# A Nanobody on the Methionine-Rich Face of a Sulfurtransferase

Methionine, with its flexible, sulfur-bearing side chain, was the most distinctive residue of this site. Three lay close together on one helix, and a fourth lay nearby, among acidic loops. The target was a rhodanese-related sulfurtransferase from Cetobacterium, and the binder was a nanobody. All structures and verdicts on binding here came from prediction, and none from experiment.

Target sequence: MIIEIGKEKALELLNNHQIMVIDARSAEEVEESETLTEDTINLTTEDKNHFDMMVNMLPKDVEYLIYSNNGISSLRLARTLEELGFERIYNLTDGIENFNVEMGS

Starting nanobody: QVQLQESGGGLVQAGGSLRLSCAASGSDFSIKRFGWYRQAPGKLRELVAAIRSDDSTSYADSVKGRFTISRDNAKNTVYLQMNSLKAEDTAVYYCNAFVSPPRRTSPYWGQGTQVTVSS

Here is the predicted structure of the unmutated complex.
Amino acid sequence: MIIEIGKEKALELLNNHQIMVIDARSAEEVEESETLTEDTINLTTEDKNHFDMMVNMLPKDVEYLIYSNNGISSLRLARTLEELGFERIYNLTDGIENFNVEMGS
Amino acid sequence: QVQLQESGGGLVQAGGSLRLSCAASGSDFSIKRFGWYRQAPGKLRELVAAIRSDDSTSYADSVKGRFTISRDNAKNTVYLQMNSLKAEDTAVYYCNAFVSPPRRTSPYWGQGTQVTVSS
Repeated sequence: MIIEIGKEKALELLNNHQIMVIDARSAEEVEESETLTEDTINLTTEDKNHFDMMVNMLPKDVEYLIYSNNGISSLRLARTLEELGFERIYNLTDGIENFNVEMGS
Repeated sequence: QVQLQESGGGLVQAGGSLRLSCAASGSDFSIKRFGWYRQAPGKLRELVAAIRSDDSTSYADSVKGRFTISRDNAKNTVYLQMNSLKAEDTAVYYCNAFVSPPRRTSPYWGQGTQVTVSS
């Protein structure tokens, strides 16, 4: 199941520490940018060997929060993971770009 | 590569206590975070407690005040002290570690240990 969410729901999920976080951006983008959390896992289909290894290591019965720059690449990844049996995925609809620049504080 | 081995699960009466252990072994690793997750039948796996390298901790609301996470860095071992156990604590408990080399943080998981709380 894929659930599209906004910033407020994503912050709620992050604050209770119950959610595993996936950054769907390229490895280079993640190295050059901040991630949502220290424990954020980088995962993209662009690196096939790493992707296959990580999918085998990741539990499919855990809730995931997935994001990219603007929510498009992360939704595509979420659909791929759902096909592979991942049970519950939250996609940050507007991505990290709007997460960091929106007025919330 | 990192391997995680849980121990300490079993059958315990409601109101009782149990202590889980998880030893990390392998080469060339640095652990950023240990965590304990649990999964009851038909449910998603949920985070129970986590401890980071700076000893900061977090707990699920359902276990606050009853469970305590701790670690022994010399042994690369994390513990979960579970007190005042309830039937709803019955689950498979999984050890988790986030490891940060060489380039990307990678999660590792144990195979799980069963905890059964009887009335």

Residues were numbered sequentially along each chain, without an antibody numbering scheme. The target's helix carried H50, M53, M54 and M57, and its loops held M20 and the acidic E38, D39 and D61. The nanobody's CDR3 loop lay across the methionines, its CDR1 and CDR2 reached E38 and D39, and its framework gathered around D61.

Each step altered the current lead, the best design up to that point. Changed residues always belonged to the binder, and the partners they touched to the target.

## CDR3 and its neighbours

Step 1 combined R104->Y, T105->D and Y108->L in CDR3. R104 had formed a salt bridge with D47 and hydrogen bonds with N42 and H50, T105 had grazed T40, and Y108 had rested on M57. The variant was inferior by the score, and the starting design stayed. No reliable binding position emerged, so the loss could not be traced to any one change.

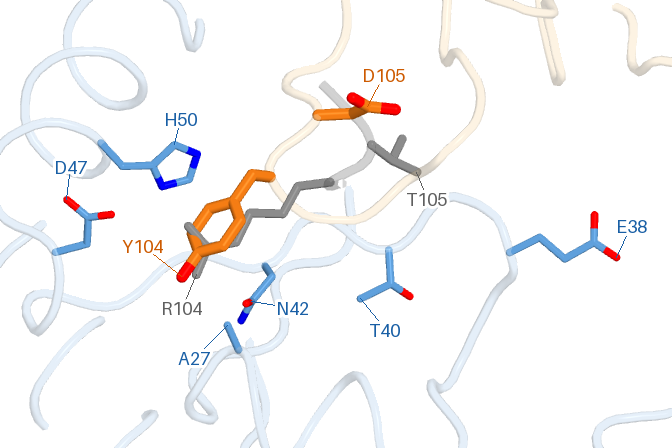
R104->Y and T105->D near the target's N42, D47 and H50, with old side chains gray, new ones orange and target residues blue. These views use one predicted model apiece and draw its polar contacts as dashes; the description keeps to bonds found in a majority of the models.

Step 2 brought R52->P, F98->L and P107->F. R52, in CDR2, had paired with the carboxylates of E38 and D39. F98 had lain against M20, D39 and I41, and P107 against I41 and M54. By the score, this design was far inferior and was dropped. It too could not be placed with confidence. Losing the salt bridges or replacing a compact proline with a large ring could each have been responsible.

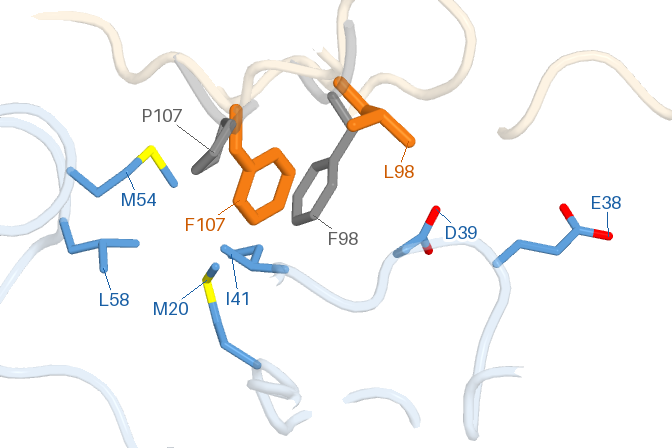
P107->F and F98->L, laid onto the earlier pose, beside the target's M20, D39, I41 and M54.

## The methionine helix and the surrounding loops

Step 3 made one change, S106->Y, at a CDR3 serine that had no lasting contact with the target. The tyrosine proved superior by the score and became part of the current lead. Its ring settled against M53, M54 and M57. Methionines mould themselves readily around aromatic rings, and the likely gain was the covering of a nonpolar patch that serine was too short to reach.

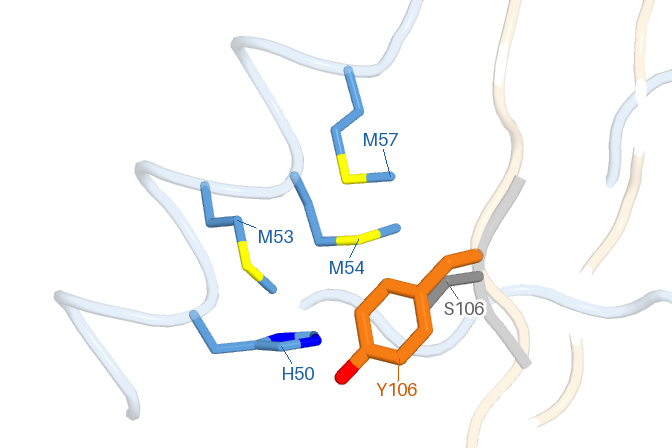
S106->Y beside the target's H50, M53, M54 and M57.

In step 4, S30->G removed a CDR1 side chain that had no steady partner. The result was superior by the score, and the change was kept. Glycine made no steady contact either, although the binder's R103 regained a salt bridge with the target's E31 that the starting design had shown. Added backbone freedom may have helped, but the local contacts gave no explanation.

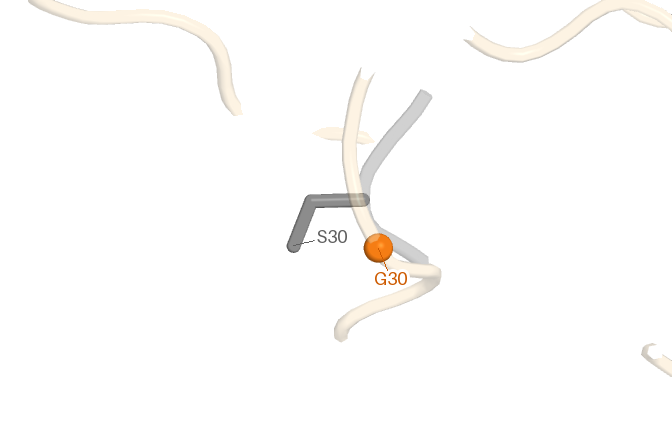
S30->G, with no target residue close enough to be drawn.

Step 5 tested R104->S, where the arginine had bridged to D47 and leaned on H50. The score rated the two designs about equal, so the current lead retained arginine. Serine held no persistent contact, while the binder's F98 picked up the target's I41. The salt bridge apparently contributed little, as often happens when charged groups are almost as well served by water.

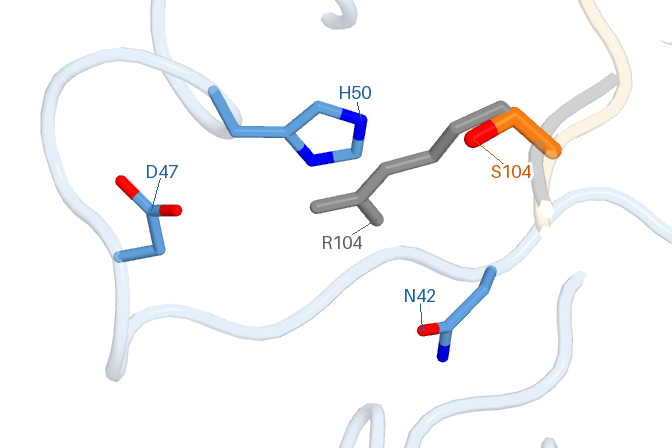
R104->S near the target's N42, D47 and H50.

Step 6 joined F98->L, T105->V and Y106->W. F98 had touched M20 and D39, T105 had only brushed D39, T40, I41 and M54, and Y106 had covered the three helix methionines. Superior by the score, the triple variant became the current lead. L98 kept the same partners, V105 fitted against D39, T40 and I41, and W106 added H50 to the methionines. The binder's P107 also reached M57, though its K32 let go of E38. Broader nonpolar packing was a plausible cause, but no single change could be credited.

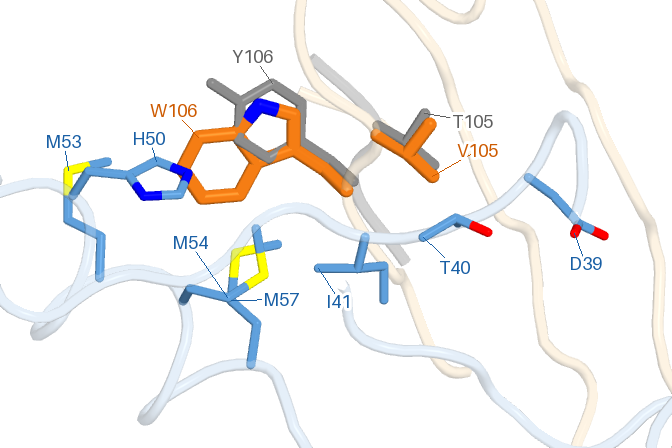
Y106->W and T105->V against the target's D39, T40, I41, H50, M53, M54 and M57.

## The acidic edge and the nonpolar centre

Step 7 paired N96->I with R103->K. N96 had been at the fringe of M20, and R103 had formed a salt bridge with E31. The pair was inferior by the score and was discarded. I96 now pressed on M20, while the binder's W109 lost its contact with that methionine. K103 touched E31 without forming the bridge. Either loss could have mattered.

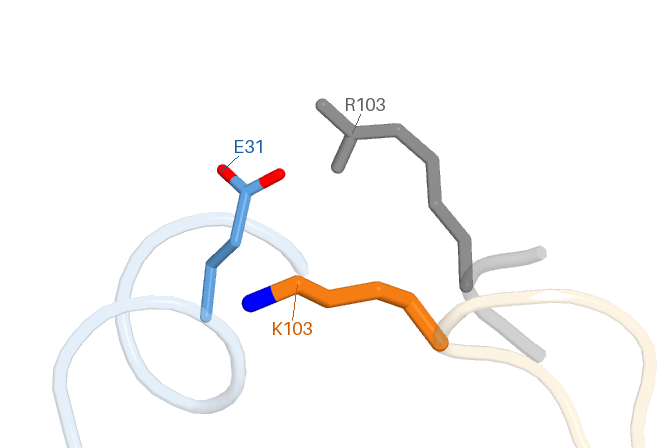
R103->K beside the target's E31.

Step 8 introduced V105->D where valine had lain against D39, T40 and I41. The score marked it far inferior, and valine stayed. Aspartate made only glancing contacts, and the binder's P107 and W109 lost the target's M57 and V62, respectively. A carboxylate beside E38 and D39 probably met repulsion, besides being costly to strip of water next to I41.

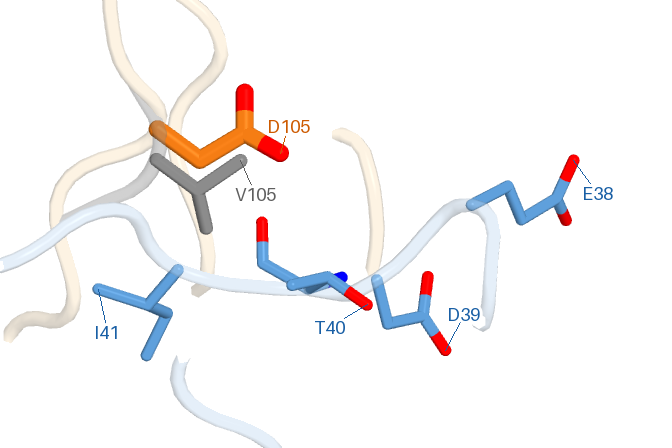
V105->D near the target's E38, D39, T40 and I41.

Step 9 placed phenylalanine at two positions, through L98->F and W106->F. L98 had contacted M20 and D39, and W106 had spanned H50 and the helix methionines. This combination came out inferior by the score and was not adopted. F98 had the same partners as leucine, whereas F106 kept the methionines but missed H50. The binder's R104 also lost its bridge to D47. The smaller ring at 106 was a reasonable suspect, though the two changes were not separated.

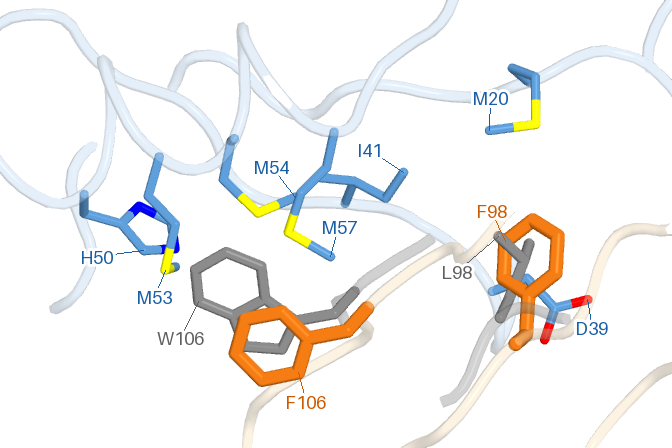
W106->F and L98->F with the target's M20, D39, H50, M53, M54 and M57.

Step 10 was P107->R, at a proline nestled among I41, M54, M57 and L58. Arginine was far inferior by the score, so proline remained. The variant had no dependable pose. A long, charged side chain presumably suited this nonpolar hollow poorly, and the loop also lost proline's restraint on its backbone.

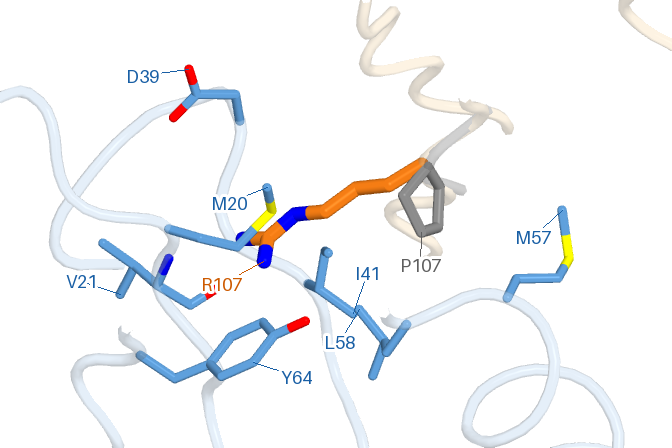
P107->R, laid onto the earlier pose, among the target's M20, I41, M57 and L58.

## Around the target's Q18, M20 and H50

In step 11, T57->A shortened a CDR2 residue that had just skimmed Q18. The score was essentially unchanged, and the current lead stood. Alanine skimmed Q18 in the same way, which suggested that this peripheral position asked little of its side chain.

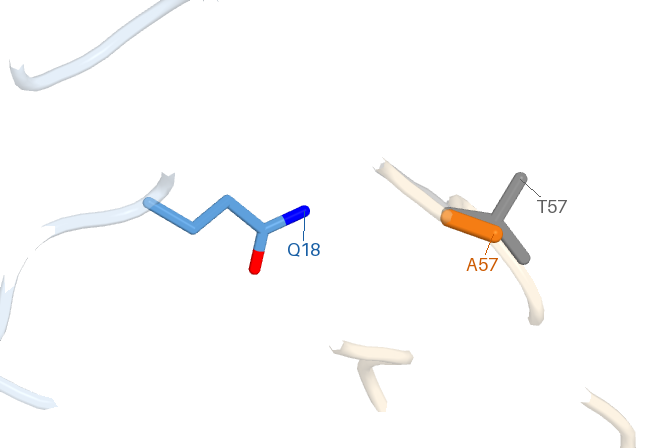
T57->A near the target's Q18.

Step 12 tried N96->I alone, again replacing an asparagine that had scarcely reached M20. By the score it was inferior, and it was set aside. As in step 7, isoleucine gained M20 while the binder's W109 lost it. The new contact seemed to come at the expense of a more useful one. This change could therefore have accounted for the earlier decline, leaving the effect of R103->K unknown.

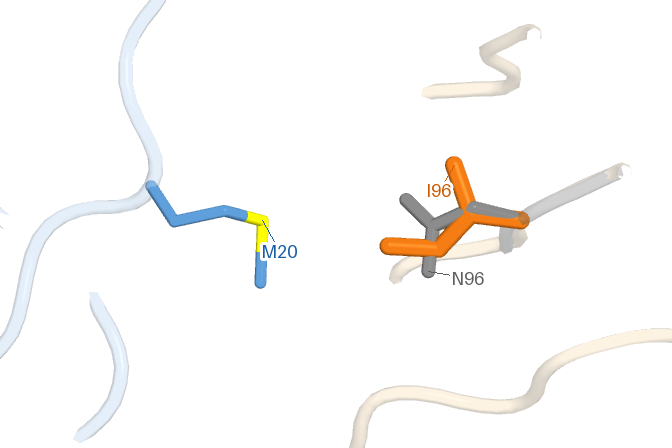
N96->I beside the target's M20.

Step 13 applied R104->Y by itself. In the current lead, R104 had a salt bridge with D47, and both hydrogen-bonded to H50 and lay against it. The tyrosine design was inferior by the score and was not kept. Y104 touched A27, N42 and H50 and hydrogen-bonded to D47, but the binder's V105 lost D39 and its W109 lost V62. Since serine had been tolerated, the trouble was probably less the missing charge than a bulky, less polar group unsettling the loop.

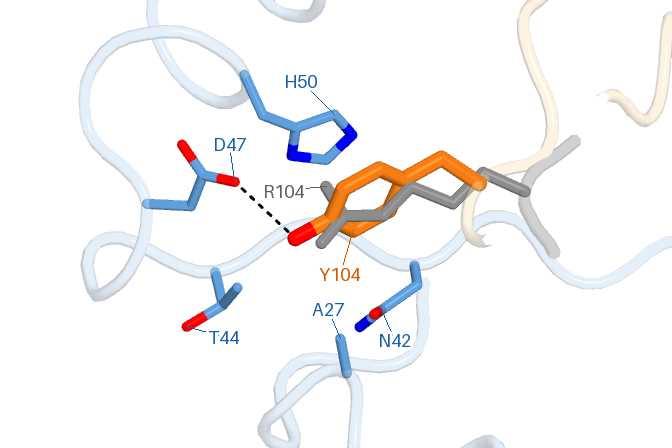
R104->Y among the target's A27, N42, D47 and H50.

## CDR3 along the helix, and the flanking CDRs

Step 14 made the change P107->V in the hollow where proline met I41, M54, M57 and L58. The outcome was far inferior by the score, and the change was dropped. Once more the prediction could not settle on a placement. Valine is small and nonpolar, yet it fared like arginine, so proline's ring shape or its hold on the backbone probably mattered beyond simple hydrophobicity.

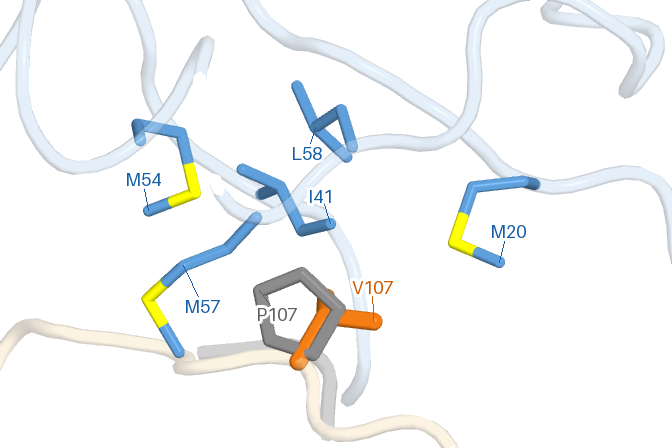
P107->V, laid onto the earlier pose, beside the target's I41, M54, M57 and L58.

In step 15, W106->I replaced the indole that had covered H50, M53, M54 and M57. The score placed isoleucine far below tryptophan, which stayed. I106 reached only M57, and the binder's P107 lost that same residue. Taken with the advantage of tyrosine over serine, this implied that the helix needed a broad, flat surface that a short branched chain could not supply.

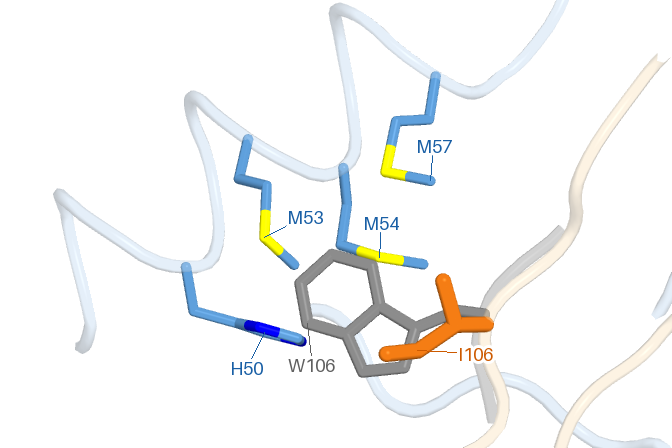
W106->I facing the target's H50, M53, M54 and M57.

Step 16 combined S58->T and Y59->F in CDR2 with Y108->E in CDR3. S58 had hydrogen-bonded to Q18, Y59 had lightly touched N16, and Y108 had rested on M57. This set was far inferior by the score and was rejected. T58 touched Q18 without the hydrogen bond, F59 had no steady partner, and E108 hardly met M57, which the binder's P107 also lost. Trading a ring for a negative charge on an already acidic target was a likely cost, though the CDR2 changes may have shared in it.

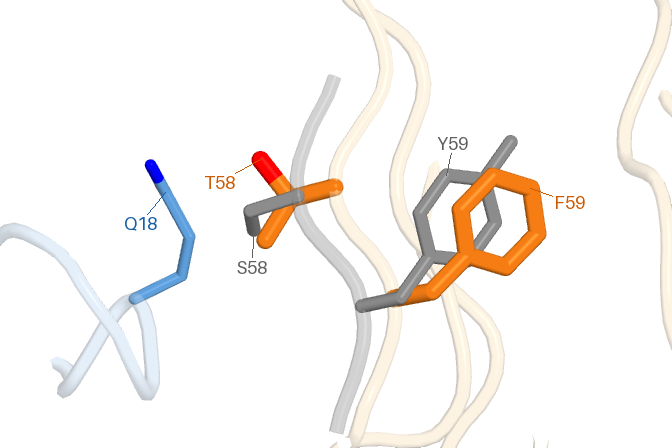
S58->T and Y59->F near the target's Q18.

Step 17 coupled R33->Y with Y108->R. R33, in CDR1, had formed a salt bridge with D39 and a hydrogen bond to the backbone of Q18, while Y108 had lain on M57. The design was far inferior by the score, leaving the current lead in place. The nanobody shifted on the target: Y33 landed on P59, R108 only grazed M57, and the binder's V105 and P107 lost T40 and I41, respectively. Removing a polar anchor and an aromatic contact together may have let it slide.

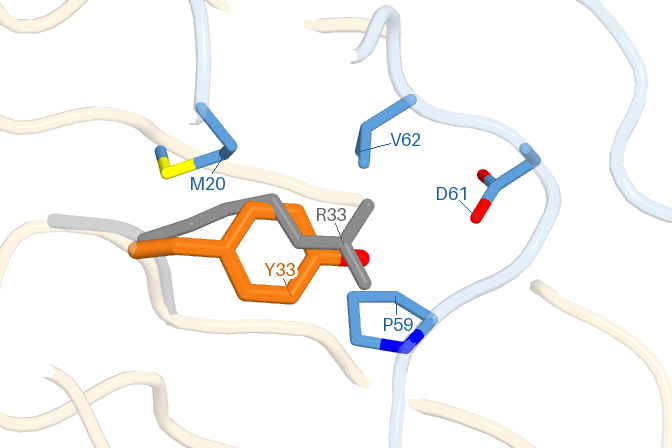
R33->Y, with the old binder laid onto the new pose, near the target's M20, P59, D61 and V62.

## The backbone around the target's T40

Step 18 brought S56->R and V105->M. S56, in CDR2, had no regular partner, and V105 had sat against D39, T40 and I41. The pair was superior by the score and became the current lead. R56 made no steady contact, while M105 lay on D39 and T40 and formed a backbone-to-backbone hydrogen bond with T40. The binder's R103 gained a similar bond with E38, another to the backbone of S33, and contact with T35, while its R104 gave up the bridge to D47. Closer backbone pairing was a plausible source of the gain, but so was an extra positive charge near an acidic protein, and neither change was tested alone.

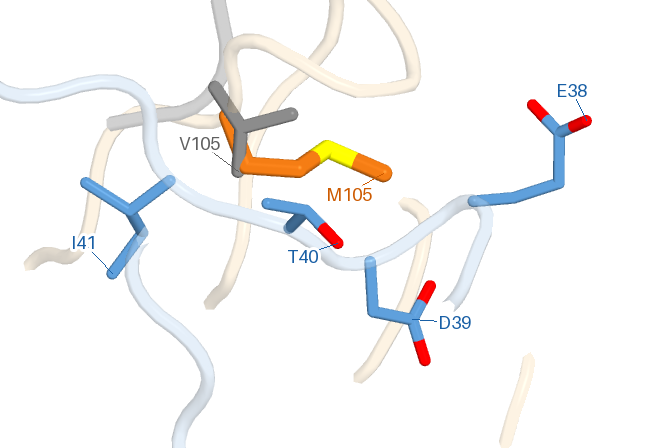
V105->M beside the target's E38, D39, T40 and I41.

Step 19 made the change R104->L. The arginine now lay against V30 and N42, with its backbone hydrogen-bonded to that of T40. Leucine was far inferior by the score and was not carried forward. It touched only H50, and the backbone bond disappeared. The binder's R103 traded S33 and T35 for its old bridge to E31. As with tyrosine, a bulky, less polar residue seemed to pull the loop out of its preferred arrangement.

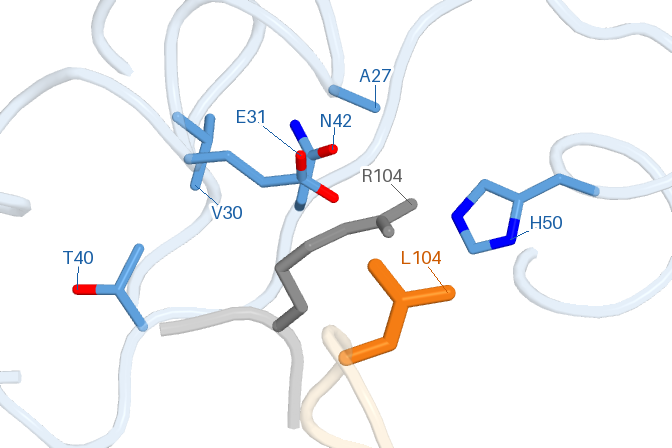
R104->L near the target's V30, T40, N42 and H50.

## The interface as a whole

The best design was that of step 18, which differed from the start by S30->G, S56->R, F98->L, T105->M and S106->W. It was far superior to the start by the score, and its predicted interface was confident.

Final nanobody: QVQLQESGGGLVQAGGSLRLSCAASGSDFGIKRFGWYRQAPGKLRELVAAIRSDDRTSYADSVKGRFTISRDNAKNTVYLQMNSLKAEDTAVYYCNALVSPPRRMWPYWGQGTQVTVSS

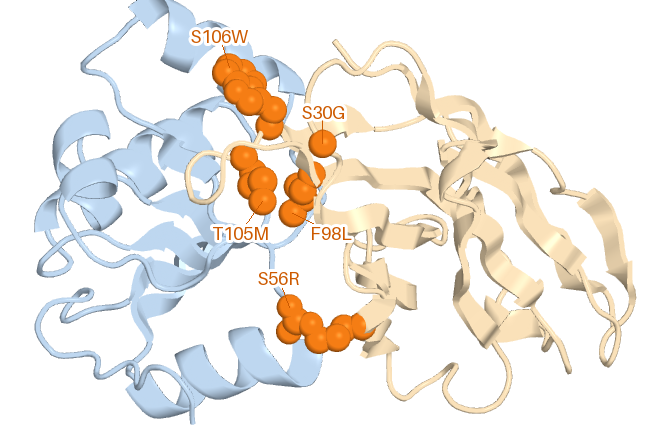
The final complex, with the target pale blue, the binder pale orange and side chains that differ from the start as orange spheres.

The predictions favored a CDR3 with a large aromatic residue at 106, spread over the target's H50, M53, M54 and M57, and a proline at 107, seated against I41 and L58. They favored an uncharged valine or methionine at 105, beside the target's D39 and T40. Position 104 accepted arginine or, in an earlier lead, serine. In the best design, the backbone of binder residues 103 to 105 paired with the target's E38 and T40.

Around this core, the binder's L98 and W109 covered the target's M20, Y108 lay on M57, and R52 bridged to D39. The framework residues Q39, L44 and R45 held the region around the target's D61, though they were never varied.

The predictions disfavored an acid at 105, a small aliphatic residue at 106, replacing the proline at 107, tyrosine or leucine at 104, and isoleucine at 96. Every design that gave up Y108 was also inferior, although each carried other changes. New contacts tended to be favored only when the neighbouring packing on the target's methionines and along its backbone was preserved.